# Shaping an antibody against a Desulfovibrio nucleoside 2-deoxyribosyltransferase

A glutamate projects from a helix of this enzyme, close to a valine and a leucine in the adjoining loop. An antibody Fv approaching the site must accommodate both charge and exposed hydrocarbon.

Target sequence: MLMFVGSHTRKLYICTSTRNLAAYRQIQEALVLSRFELQDWTRFLPKPGPDFDTRKNEDPHGAAFAYCSRALGSADMVVYIGPSGCDASAELGIAWAAGVPVWGVAGPDQRPGVMIKGCVTRWFPTVEALVDQLTRWRGW

Starting Fv: VH: EVQLEESGGGLVTPGGSLRLSCAASGYTIKDYSMSWVRQTPEKRLEWVAFITAYGHQTSYPDTVKGRFTISRDDAKNTLYLQMSSLQSEDTAMYYCTRNRYVAFAYWGRGTTLTVSS VL: QAVVTQESALTTSPGETVTLTCRSSTGAITDNDKPNWVQEKPDHLFTGLIGANNDRLAGVPVRFSGSLIGGKAALTITGAQTEDEAIYFCALFYNKHFVFGGGTKLTVL

Predicted starting complex, target first:
């Protein structure tokens, strides 16, 4: 009945830019039967309509920030998908400070700086390789 | 354009086996979750199999668990449903679907399975 | 075993707003149940409409929207059209299993 109540559920947060939503969705697809419960911040994204303008829809009451910062602090794993902007870099800092492991895939032309590298625990060459390791992980 | 074409349906006797195929085009099946869903003669929809993107995990309802196996061949861009120990209640139109997350976004036209003595 | 219940039939007229509902025997539906909606037109033409988090799927007209209302999942058609006459199924994703409702036949007169 309560699918996400139990000692075996692990919380996952995907830290990435909205430009990488295709990769975000692929990870959702691949992990839907896994032990990982995705803390899905995309639910705060505006829903498209006739007059929709993504650049004008902000978080006016801090609900998305509060959700994301709490989700990062309580996550069992953070997945980083590059390239990313300032918000994802700040999120990596939150995860690092909370002691949360971060597994990452760099963007094809991305050269992460020292701060992003310092936050990422383990790098993978592809999203598929990262997900493969997550689905095999038995250590928790 | 996403297209799904089921084949392999037919008439079998109880206890028999059959394999359904679903040829996919317009996308790479490895990157998406896929399902088999059947519609009974009473027009009820029943989910019968699910495979995740990259193919690492599968799920089945108890009614078919142990008898049905979902699989895929990424090189042929084809999804399969191997069915065994077929029973009369397995009679239905079988649809291949491409999921978007958990939603049943795209559907084929279906292939009919009849289990009759 | 969750039982998902929908109205068996509803009637509306072109231009009107109609809401179809989906209820679970296990309790109030939340976003964690990942309600989603499928349309069946003659002859066995199935199309996904609304996905998890009420996401409208690609190519679906904006008059279709999903929501959670009073512990139920809801599909609202704002300004119904004659081509919307169809059977509408909801599905939940519960304990790694999918469960379909019985479907609602919508008539547009």
């Amino acid at each position: 009945m309560l699918m996400f109540v139990g000692s075996h559920t692990r919380k996952l947060y995907i830290c990435t830019s909205t430009r990488n939503l295709a990769a975000y969705r692929q990870i959702q697809e691949a992990l839907v039967l896994s032990r990982f419960e995705l803390q899905d911040w995309t639910r705060f994204l505006p829903k498209p309509g006739p007059d929709f303008d993504t650049r004008k829809n902000e978080d006016p009451h801090g609900a998305a920030f509060a959700y994301c910062s709490r989700a990062l602090g309580s996550a069992d794993m953070v997945v980083y998908i590059g390239p990313s902007g300032c918000d994802a870099s700040a999120e990596l800092g939150i995860a690092w400070a909370a002691g949360v492991p971060v597994w990452g895939v760099a963007g094809p032309d991305q050269r992460p700086g020292v701060m992003i590298k310092g936050c990422v625990t383990r790098w993978f060459p592809t999203v598929e390789a990262l997900v493969d390791q997550l689905t095999r992980w038995r250590g928790w | 354009e996403v297209q799904l074409e089921e084949s392999g349906g037919g008439l079998v006797t109880p206890g028999g086996s059959l394999r359904l195929s679903c040829a996919a085009s317009g996308y790479t099946i490895k990157d998406y979750s896929m399902s088999w869903v059947r519609q009974t003669p009473e027009k009820r929809l029943e989910w019968v199999a699910f495979i995740t993107a990259y193919g690492h995990q599968t799920s089945y309802p108890d009614t078919v668990k142990g008898r049905f196996t979902i699989s895929r061949d990424d090189a042929k861009n084809t999804l399969y449903l191997q069915m065994s120990s077929l029973q009369s209640e397995d009679t239905a139109m079988y649809y291949c679907t491409r999921n978007r997350y958990v939603a049943f976004a795209y559907w084929g036209r279906g292939t009919t399975l009849t289990v009759s003595s | 075993q969750a039982v998902v219940t929908q109205e068996s039939a509803l009637t509306t007229s072109p231009g009107e707003t109609v809401t179809l509902t989906c209820r679970s025997s296990t309790g109030a539906i939340t976003d964690n149940d990942k309600p989603n909606w499928v349309q069946e037109k003659p002859d066995h033409l199935f199309t996904g409409l609304i996905g998890a988090n009420n996401d409208r799927l690609a190519g679906v007209p904006v008059r279709f929207s999903g929501s959670l209302i009073g512990g139920k999942a809801a599909l609202t058609i704002t300004g119904a059209q004659t081509e919307d006459e169809a059977i509408y199924f909801c599905a939940l994703f519960y304990n790694k299993h999918f469960v379909f409702g019985g479907g609602t036949k919508l008539t547009v007169l």

Antibody residues carry H: or L: for the heavy or light chain and are numbered sequentially along each chain, not by an antibody scheme. Target residues, such as that glutamate, Glu29, have no prefix. All structures and binding changes here are computed, and none has been checked by experiment. Each round modifies the current lead, initially the starting Fv.

## Round 1

The edits are H:Y32Q + H:R100S + H:Y101P. H:Tyr32 grazes Glu29, H:Arg100 lies near the like-charged Arg25, and H:Tyr101 rests against Gln28 while its backbone hydrogen-bonds to Glu29.

The predicted effect is negative. Proline touches Gln28 and Glu29 but has no amide hydrogen to donate. Losing that backbone bond may outweigh any relief of charge repulsion.

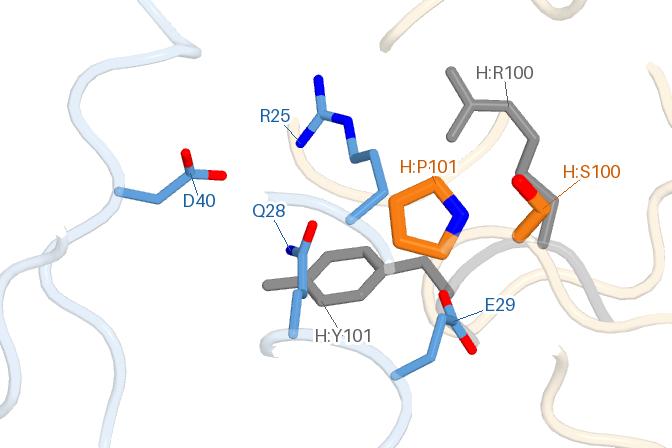
H:Y101P and H:R100S near Arg25, Gln28 and Glu29, with old side chains gray, new ones orange and target residues blue. Throughout, dashed lines are the polar contacts of just the one model drawn; a bond that most other predictions lack is treated as absent in the text.

## Round 2

Next comes H:A53L + H:Y54F + L:N32K. H:Ala53 touches Glu29 and Ala30, H:Tyr54 meets Ala30, Glu128 and Val131, and L:Asn32 has no stable partner.

The combination is computed to be favorable and becomes the current lead. H:Leu53 and H:Phe54 both reach Gln26, the phenyl ring adds Val127, and L:Lys32 forms a salt bridge with Glu37. Broader nonpolar contact and the new ion pair plausibly offset a lost salt bridge between H:Lys30 and Glu128.

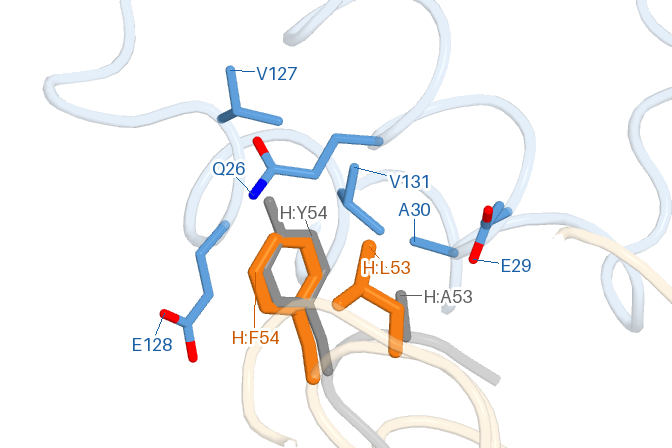
H:Y54F and H:A53L beside Gln26, Ala30, Val127 and Val131.

## Round 3

In H:S33K + H:H56L + H:Q57D, the serine being replaced only brushes Glu29. H:His56 hydrogen-bonds to Asp132, and H:Gln57 to the Ser34 backbone.

The variant scores far below the current lead, and no reliable complex emerges. Removing two hydrogen-bonding side chains while crowding H:33 could be responsible.

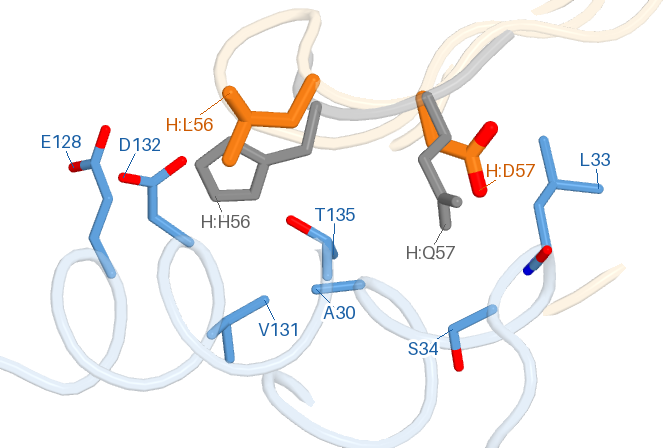
H:H56L and H:Q57D overlaid on the earlier pose, near Ser34, Asp132 and Thr135.

## Round 4

H:T52Q + H:L53A + H:T58E alters a threonine lying against Leu33, the leucine covering Gln26 and Ala30, and a second threonine at the fringe of Leu33.

This set is predicted to be harmful. H:Gln52 hydrogen-bonds to the backbone of Ala30, Val32 and Leu33, but H:Ala53 touches only Glu29, and H:Phe54 loses Ala30, Val127 and Glu128. The added bonds apparently cannot repay the lost packing.

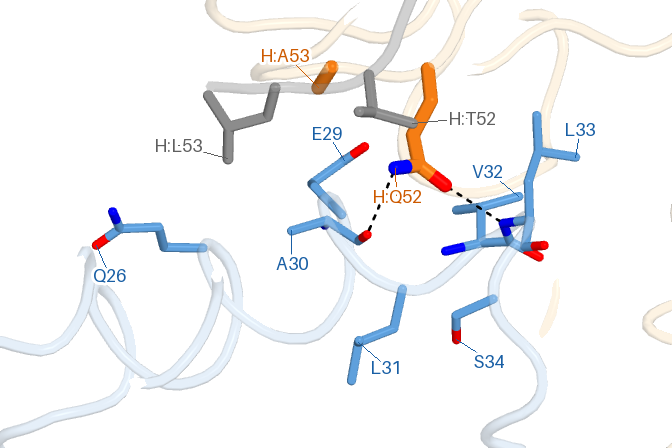
H:T52Q and H:L53A with Gln26, Ala30, Val32 and Leu33.

## Round 5

H:F54L + H:H56Y + H:Q57N replaces the ring spanning Gln26, Ala30, Val127, Glu128 and Val131, along with the partners of Asp132 and Ser34.

The result is computed to be unfavorable. H:Leu54 misses Gln26 and Val127, H:Tyr56 finds no lasting contact, and H:Asn57 keeps only Leu33. Thinner coverage at all three positions is the likely cost.

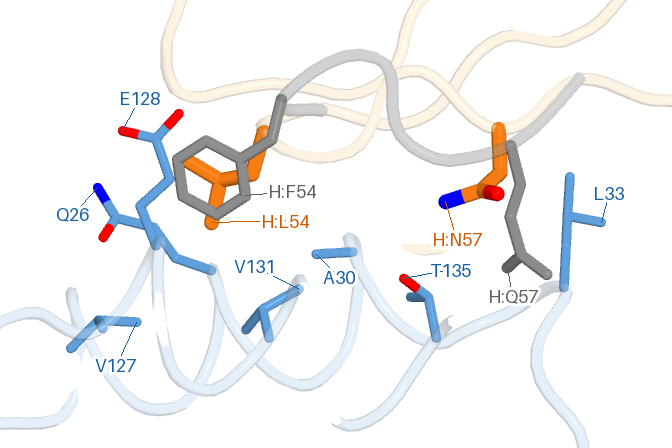
H:F54L and H:Q57N near Gln26, Leu33, Val127 and Val131.

## Round 6

The edits H:L53Y + H:Q57T + L:K96F affect the leucine over Gln26 and Ala30, the glutamine bonded to Ser34, and a lysine that contacts Leu33 and hydrogen-bonds to its backbone.

The variant scores below the current lead. H:Tyr53 bonds to the Gln26 backbone, but the antibody shifts, and the hydrogen bonds to Leu33, Ser34 and Asp132 disappear. Phenylalanine cannot replace lysine as a side-chain donor, which may contribute.

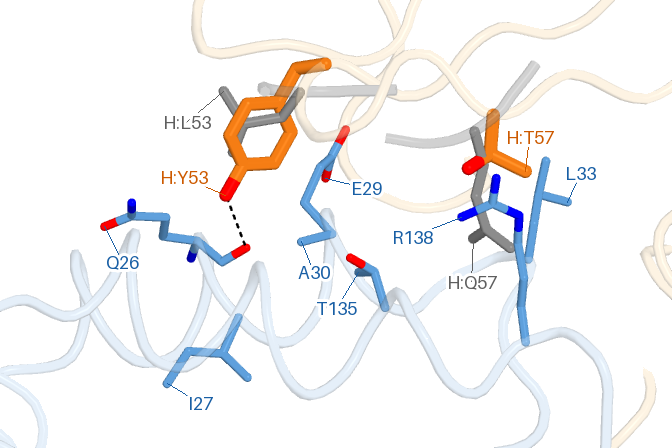
H:L53Y and H:Q57T around Gln26, Ala30 and Leu33.

## Round 7

Here the set is H:Q57E + H:Y101L + L:N54S. H:Gln57 touches Leu33, Ser34 and Thr135, H:Tyr101 touches Gln28, Glu29 and Val32, and L:Asn54 makes no regular contact.

The change is predicted to be harmless but no improvement, so the current lead stays. H:Glu57 gives up Ser34, while H:Leu101 preserves the tyrosine's contacts, including the backbone bond to Glu29. An aromatic ring seems unnecessary there.

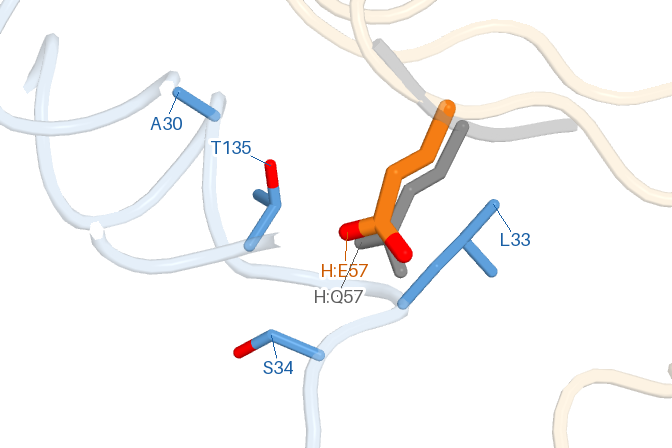
H:Q57E beside Leu33, Ser34 and Thr135.

## Round 8

H:L53F + H:F54W + H:Q57M enlarges the two residues over Gln26 and Ala30 and removes the amide bonded to Ser34.

The predicted effect is negative. H:Phe53 adds Glu29, but H:Trp54 misses Val127, H:Met57 cannot keep the hydrogen bond, and H:His56 loses Val131 and Asp132. Extra bulk may unsettle the loop's fit.

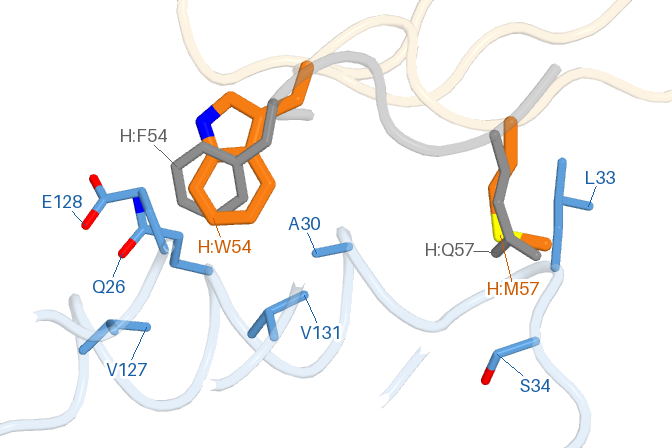
H:F54W and H:Q57M with Ala30, Ser34, Val127 and Val131.

## Round 9

In H:T52V + H:Y101L + L:K34Y, the threonine contacts Leu33, the tyrosine lies along Gln28, Glu29 and Val32, and the lysine has no consistent partner.

These edits are predicted to be helpful and all pass into the current lead. H:Val52 adds Ala30, L:Tyr34 hydrogen-bonds to Gln28, and H:Leu101 keeps the backbone bond to Glu29. Since H:Y101L also appears in neutral round 7, the other two edits are the likelier contributors.

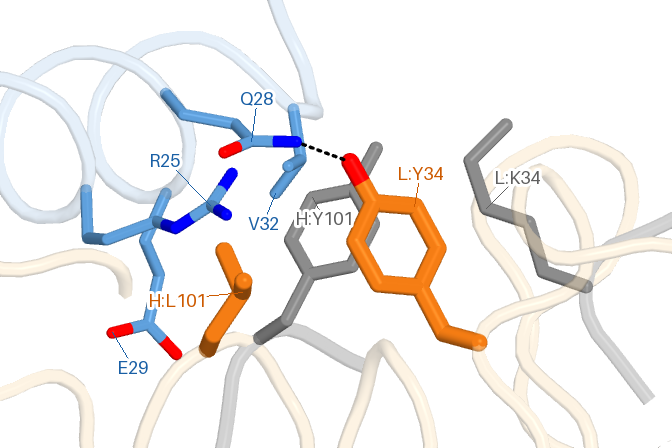
H:Y101L and L:K34Y near Gln28, Glu29 and Val32.

## Round 10

H:H56N + H:S59D + L:F93R changes a histidine now only skimming Asp132, a serine against Leu33, and a phenylalanine against Val32.

The outcome is computed to be strongly unfavorable. H:Asn56 makes no stable contact, H:Asp59 stays beside Leu33, and L:Arg93 bonds to the Val32 backbone. Placing two charges against nonpolar side chains probably incurs a desolvation cost.

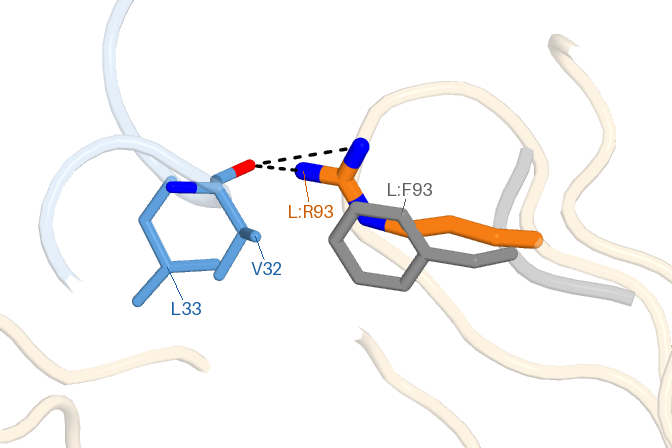
L:F93R beside Val32 and Leu33, with the old binder overlaid on the new pose.

## Round 11

With H:F50L + H:N99H + L:N53Y, the outgoing phenylalanine covers Val32 and Leu33. H:Asn99 grazes Glu29, and L:Asn53 grazes Arg25 and Lys47.

This design scores below the current lead. H:His99 remains marginal and L:Tyr53 has no fixed partner. Both H:Leu50 and the unedited H:Val102 lose Val32, suggesting that leaving this valine less covered is costly.

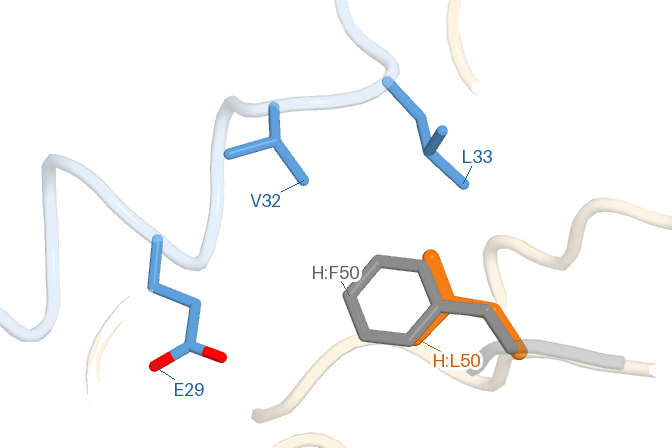
H:F50L near Glu29, Val32 and Leu33.

## Round 12

The set H:D31T + H:V52F + H:N99Y replaces the valine against Ala30 and Leu33, and two residues in faint contact with Gln26 and Glu29, respectively.

It is predicted to be very harmful, and the binding orientation becomes uncertain. Two new aromatic rings may simply need more room than the interface offers.

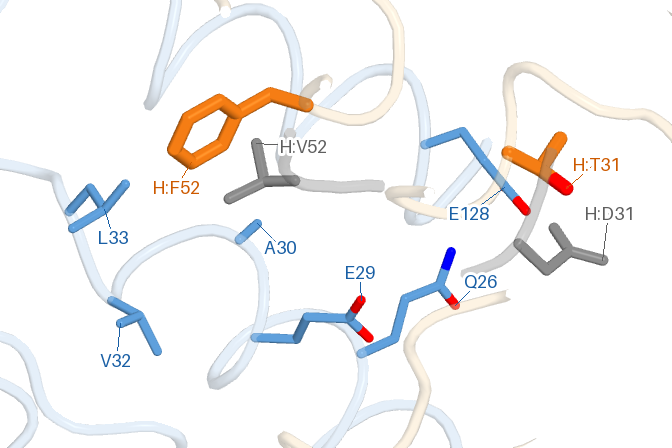
H:V52F and H:D31T with Gln26, Ala30 and Leu33.

## Round 13

H:S33Y + H:F54K + H:H56I exchanges the serine against Glu29, the ring over Ala30 and Val131, and the histidine at the edge of Asp132.

The predicted effect is sharply negative, with no trustworthy placement of the antibody. Lysine is a poor chemical match for the ring's nonpolar seat, and a large residue at H:33 may obstruct Glu29, as suspected in round 3.

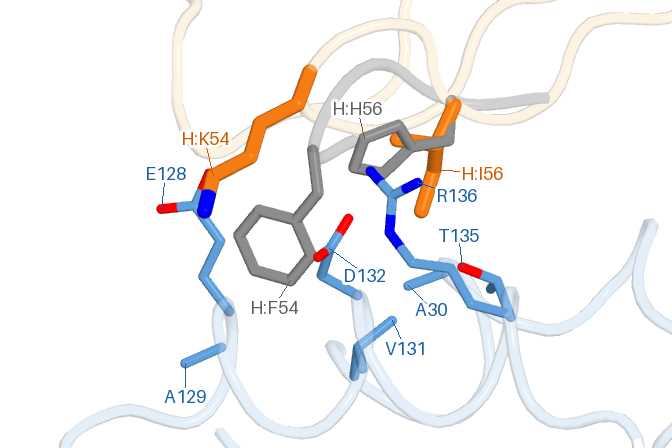
H:F54K and H:H56I superimposed on the earlier pose, near Ala30, Val131 and Asp132.

## Round 14

In H:Q57E + H:L101N + L:K96Y, the glutamine touches Leu33, the leucine lies against Gln28 and Glu29, and the lysine bonds to the Leu33 backbone.

The variant falls far below the current lead in predicted binding and yields no dependable structure. H:Q57E is tolerated in round 7, so suspicion rests mainly on the other two edits.

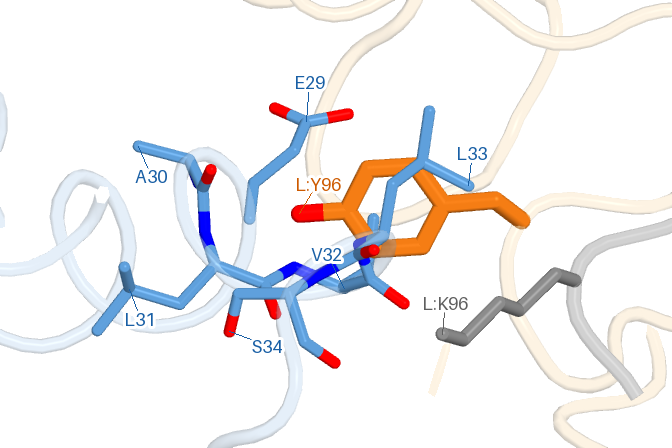
L:K96Y placed on the earlier pose, beside Val32, Leu33 and Ser34.

## Round 15

H:L53E + H:S59T + L:F93L alters the leucine against Gln26, Glu29 and Ala30, the serine at Leu33, and the ring at Val32.

This combination is computed to be highly unfavorable. H:Thr59 and L:Leu93 retain their neighbors, but H:Glu53 brings a negative charge close to Glu29, and H:Leu101 loses its packing. Repulsion is a plausible cause.

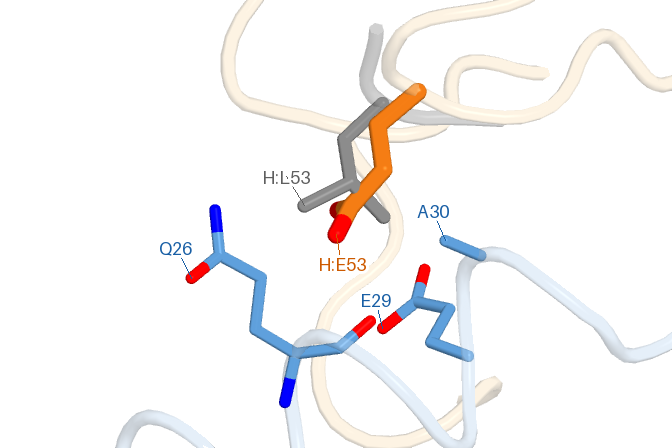
H:L53E with Gln26, Glu29 and Ala30.

## Round 16

The edits are H:R100Y + L:N54D + L:F93Y. The arginine now brushes Glu29, the asparagine has no lasting contact, and the phenylalanine meets Val32.

The set is predicted to be severely harmful. The antibody shifts, H:Tyr100 stays peripheral, and L:Tyr93 gains a bond to the Val32 backbone. These contacts do not explain so large a loss.

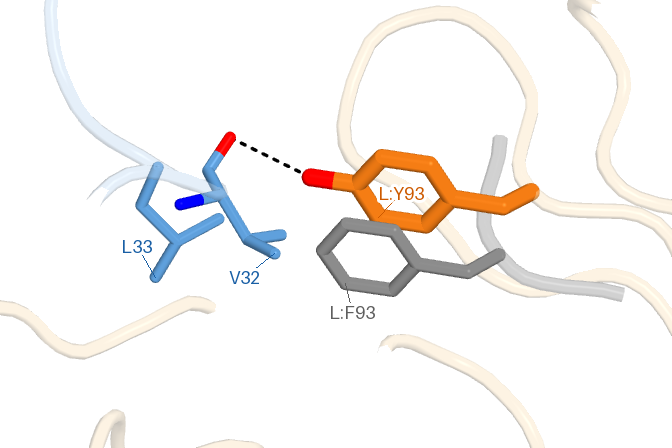
L:F93Y next to Val32 and Leu33.

## Round 17

In H:G55T + H:V102M + H:A103S, neither the glycine nor the alanine has a steady partner. H:Val102 touches Val32 and bonds to Glu29 through its backbone.

The predicted effect is positive, and all three edits join the current lead. H:Thr55 reaches Val131 and Thr135, while H:Met102 keeps the valine's interactions and adds packing against Glu29. H:Ser103 makes no stable contact. Filling unused space probably accounts for the gain, although no edit is tested alone.

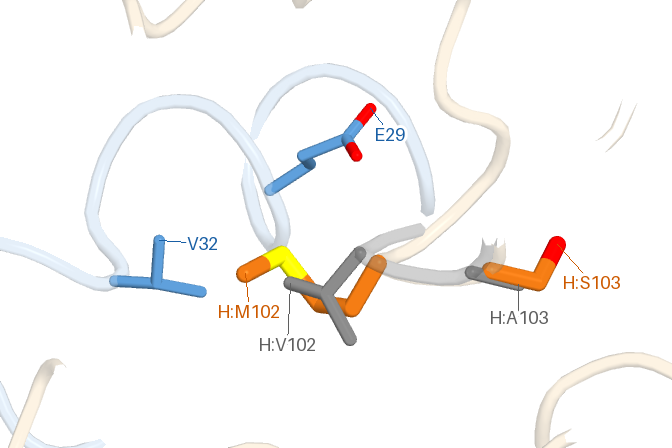
H:V102M and H:A103S near Glu29 and Val32.

## What the target favors

The best design combines rounds 2, 9 and 17. It scores far above the starting Fv, and its interface is modelled with confidence.

Final Fv: VH: EVQLEESGGGLVTPGGSLRLSCAASGYTIKDYSMSWVRQTPEKRLEWVAFIVLFTHQTSYPDTVKGRFTISRDDAKNTLYLQMSSLQSEDTAMYYCTRNRLMSFAYWGRGTTLTVSS VL: QAVVTQESALTTSPGETVTLTCRSSTGAITDKDYPNWVQEKPDHLFTGLIGANNDRLAGVPVRFSGSLIGGKAALTITGAQTEDEAIYFCALFYNKHFVFGGGTKLTVL

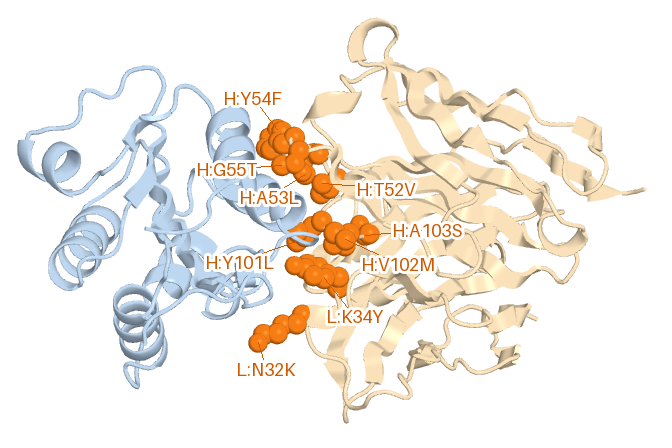
The final complex, with the target pale blue, the binder pale orange and side chains that differ from the start as orange spheres.

The predictions favor surrounding Glu29 with backbone hydrogen bonds from H:101 and H:102 and uncharged side chains: leucine and methionine at those positions, and a small serine at H:33. L:Tyr34 supplies a hydrogen bond to neighboring Gln28.

The surface from Gln26 and Ala30 to Val127 and Val131 favors nonpolar groups of matched size: valine at H:52, leucine at H:53 and phenylalanine at H:54. Threonine at H:55 extends the contact to Thr135, and H:Lys30 again pairs with Glu128. Val32 and Leu33 are best served by phenylalanines at H:50 and L:93, with lysine at L:96 bonding to the Leu33 backbone.

Because edits come in groups, individual preferences remain inferences. The predictions nevertheless argue against proline at H:101, an acid at H:53, bulk at H:33 or H:52, charges against the nonpolar patches, and hydrogen bonds gained at the expense of packing.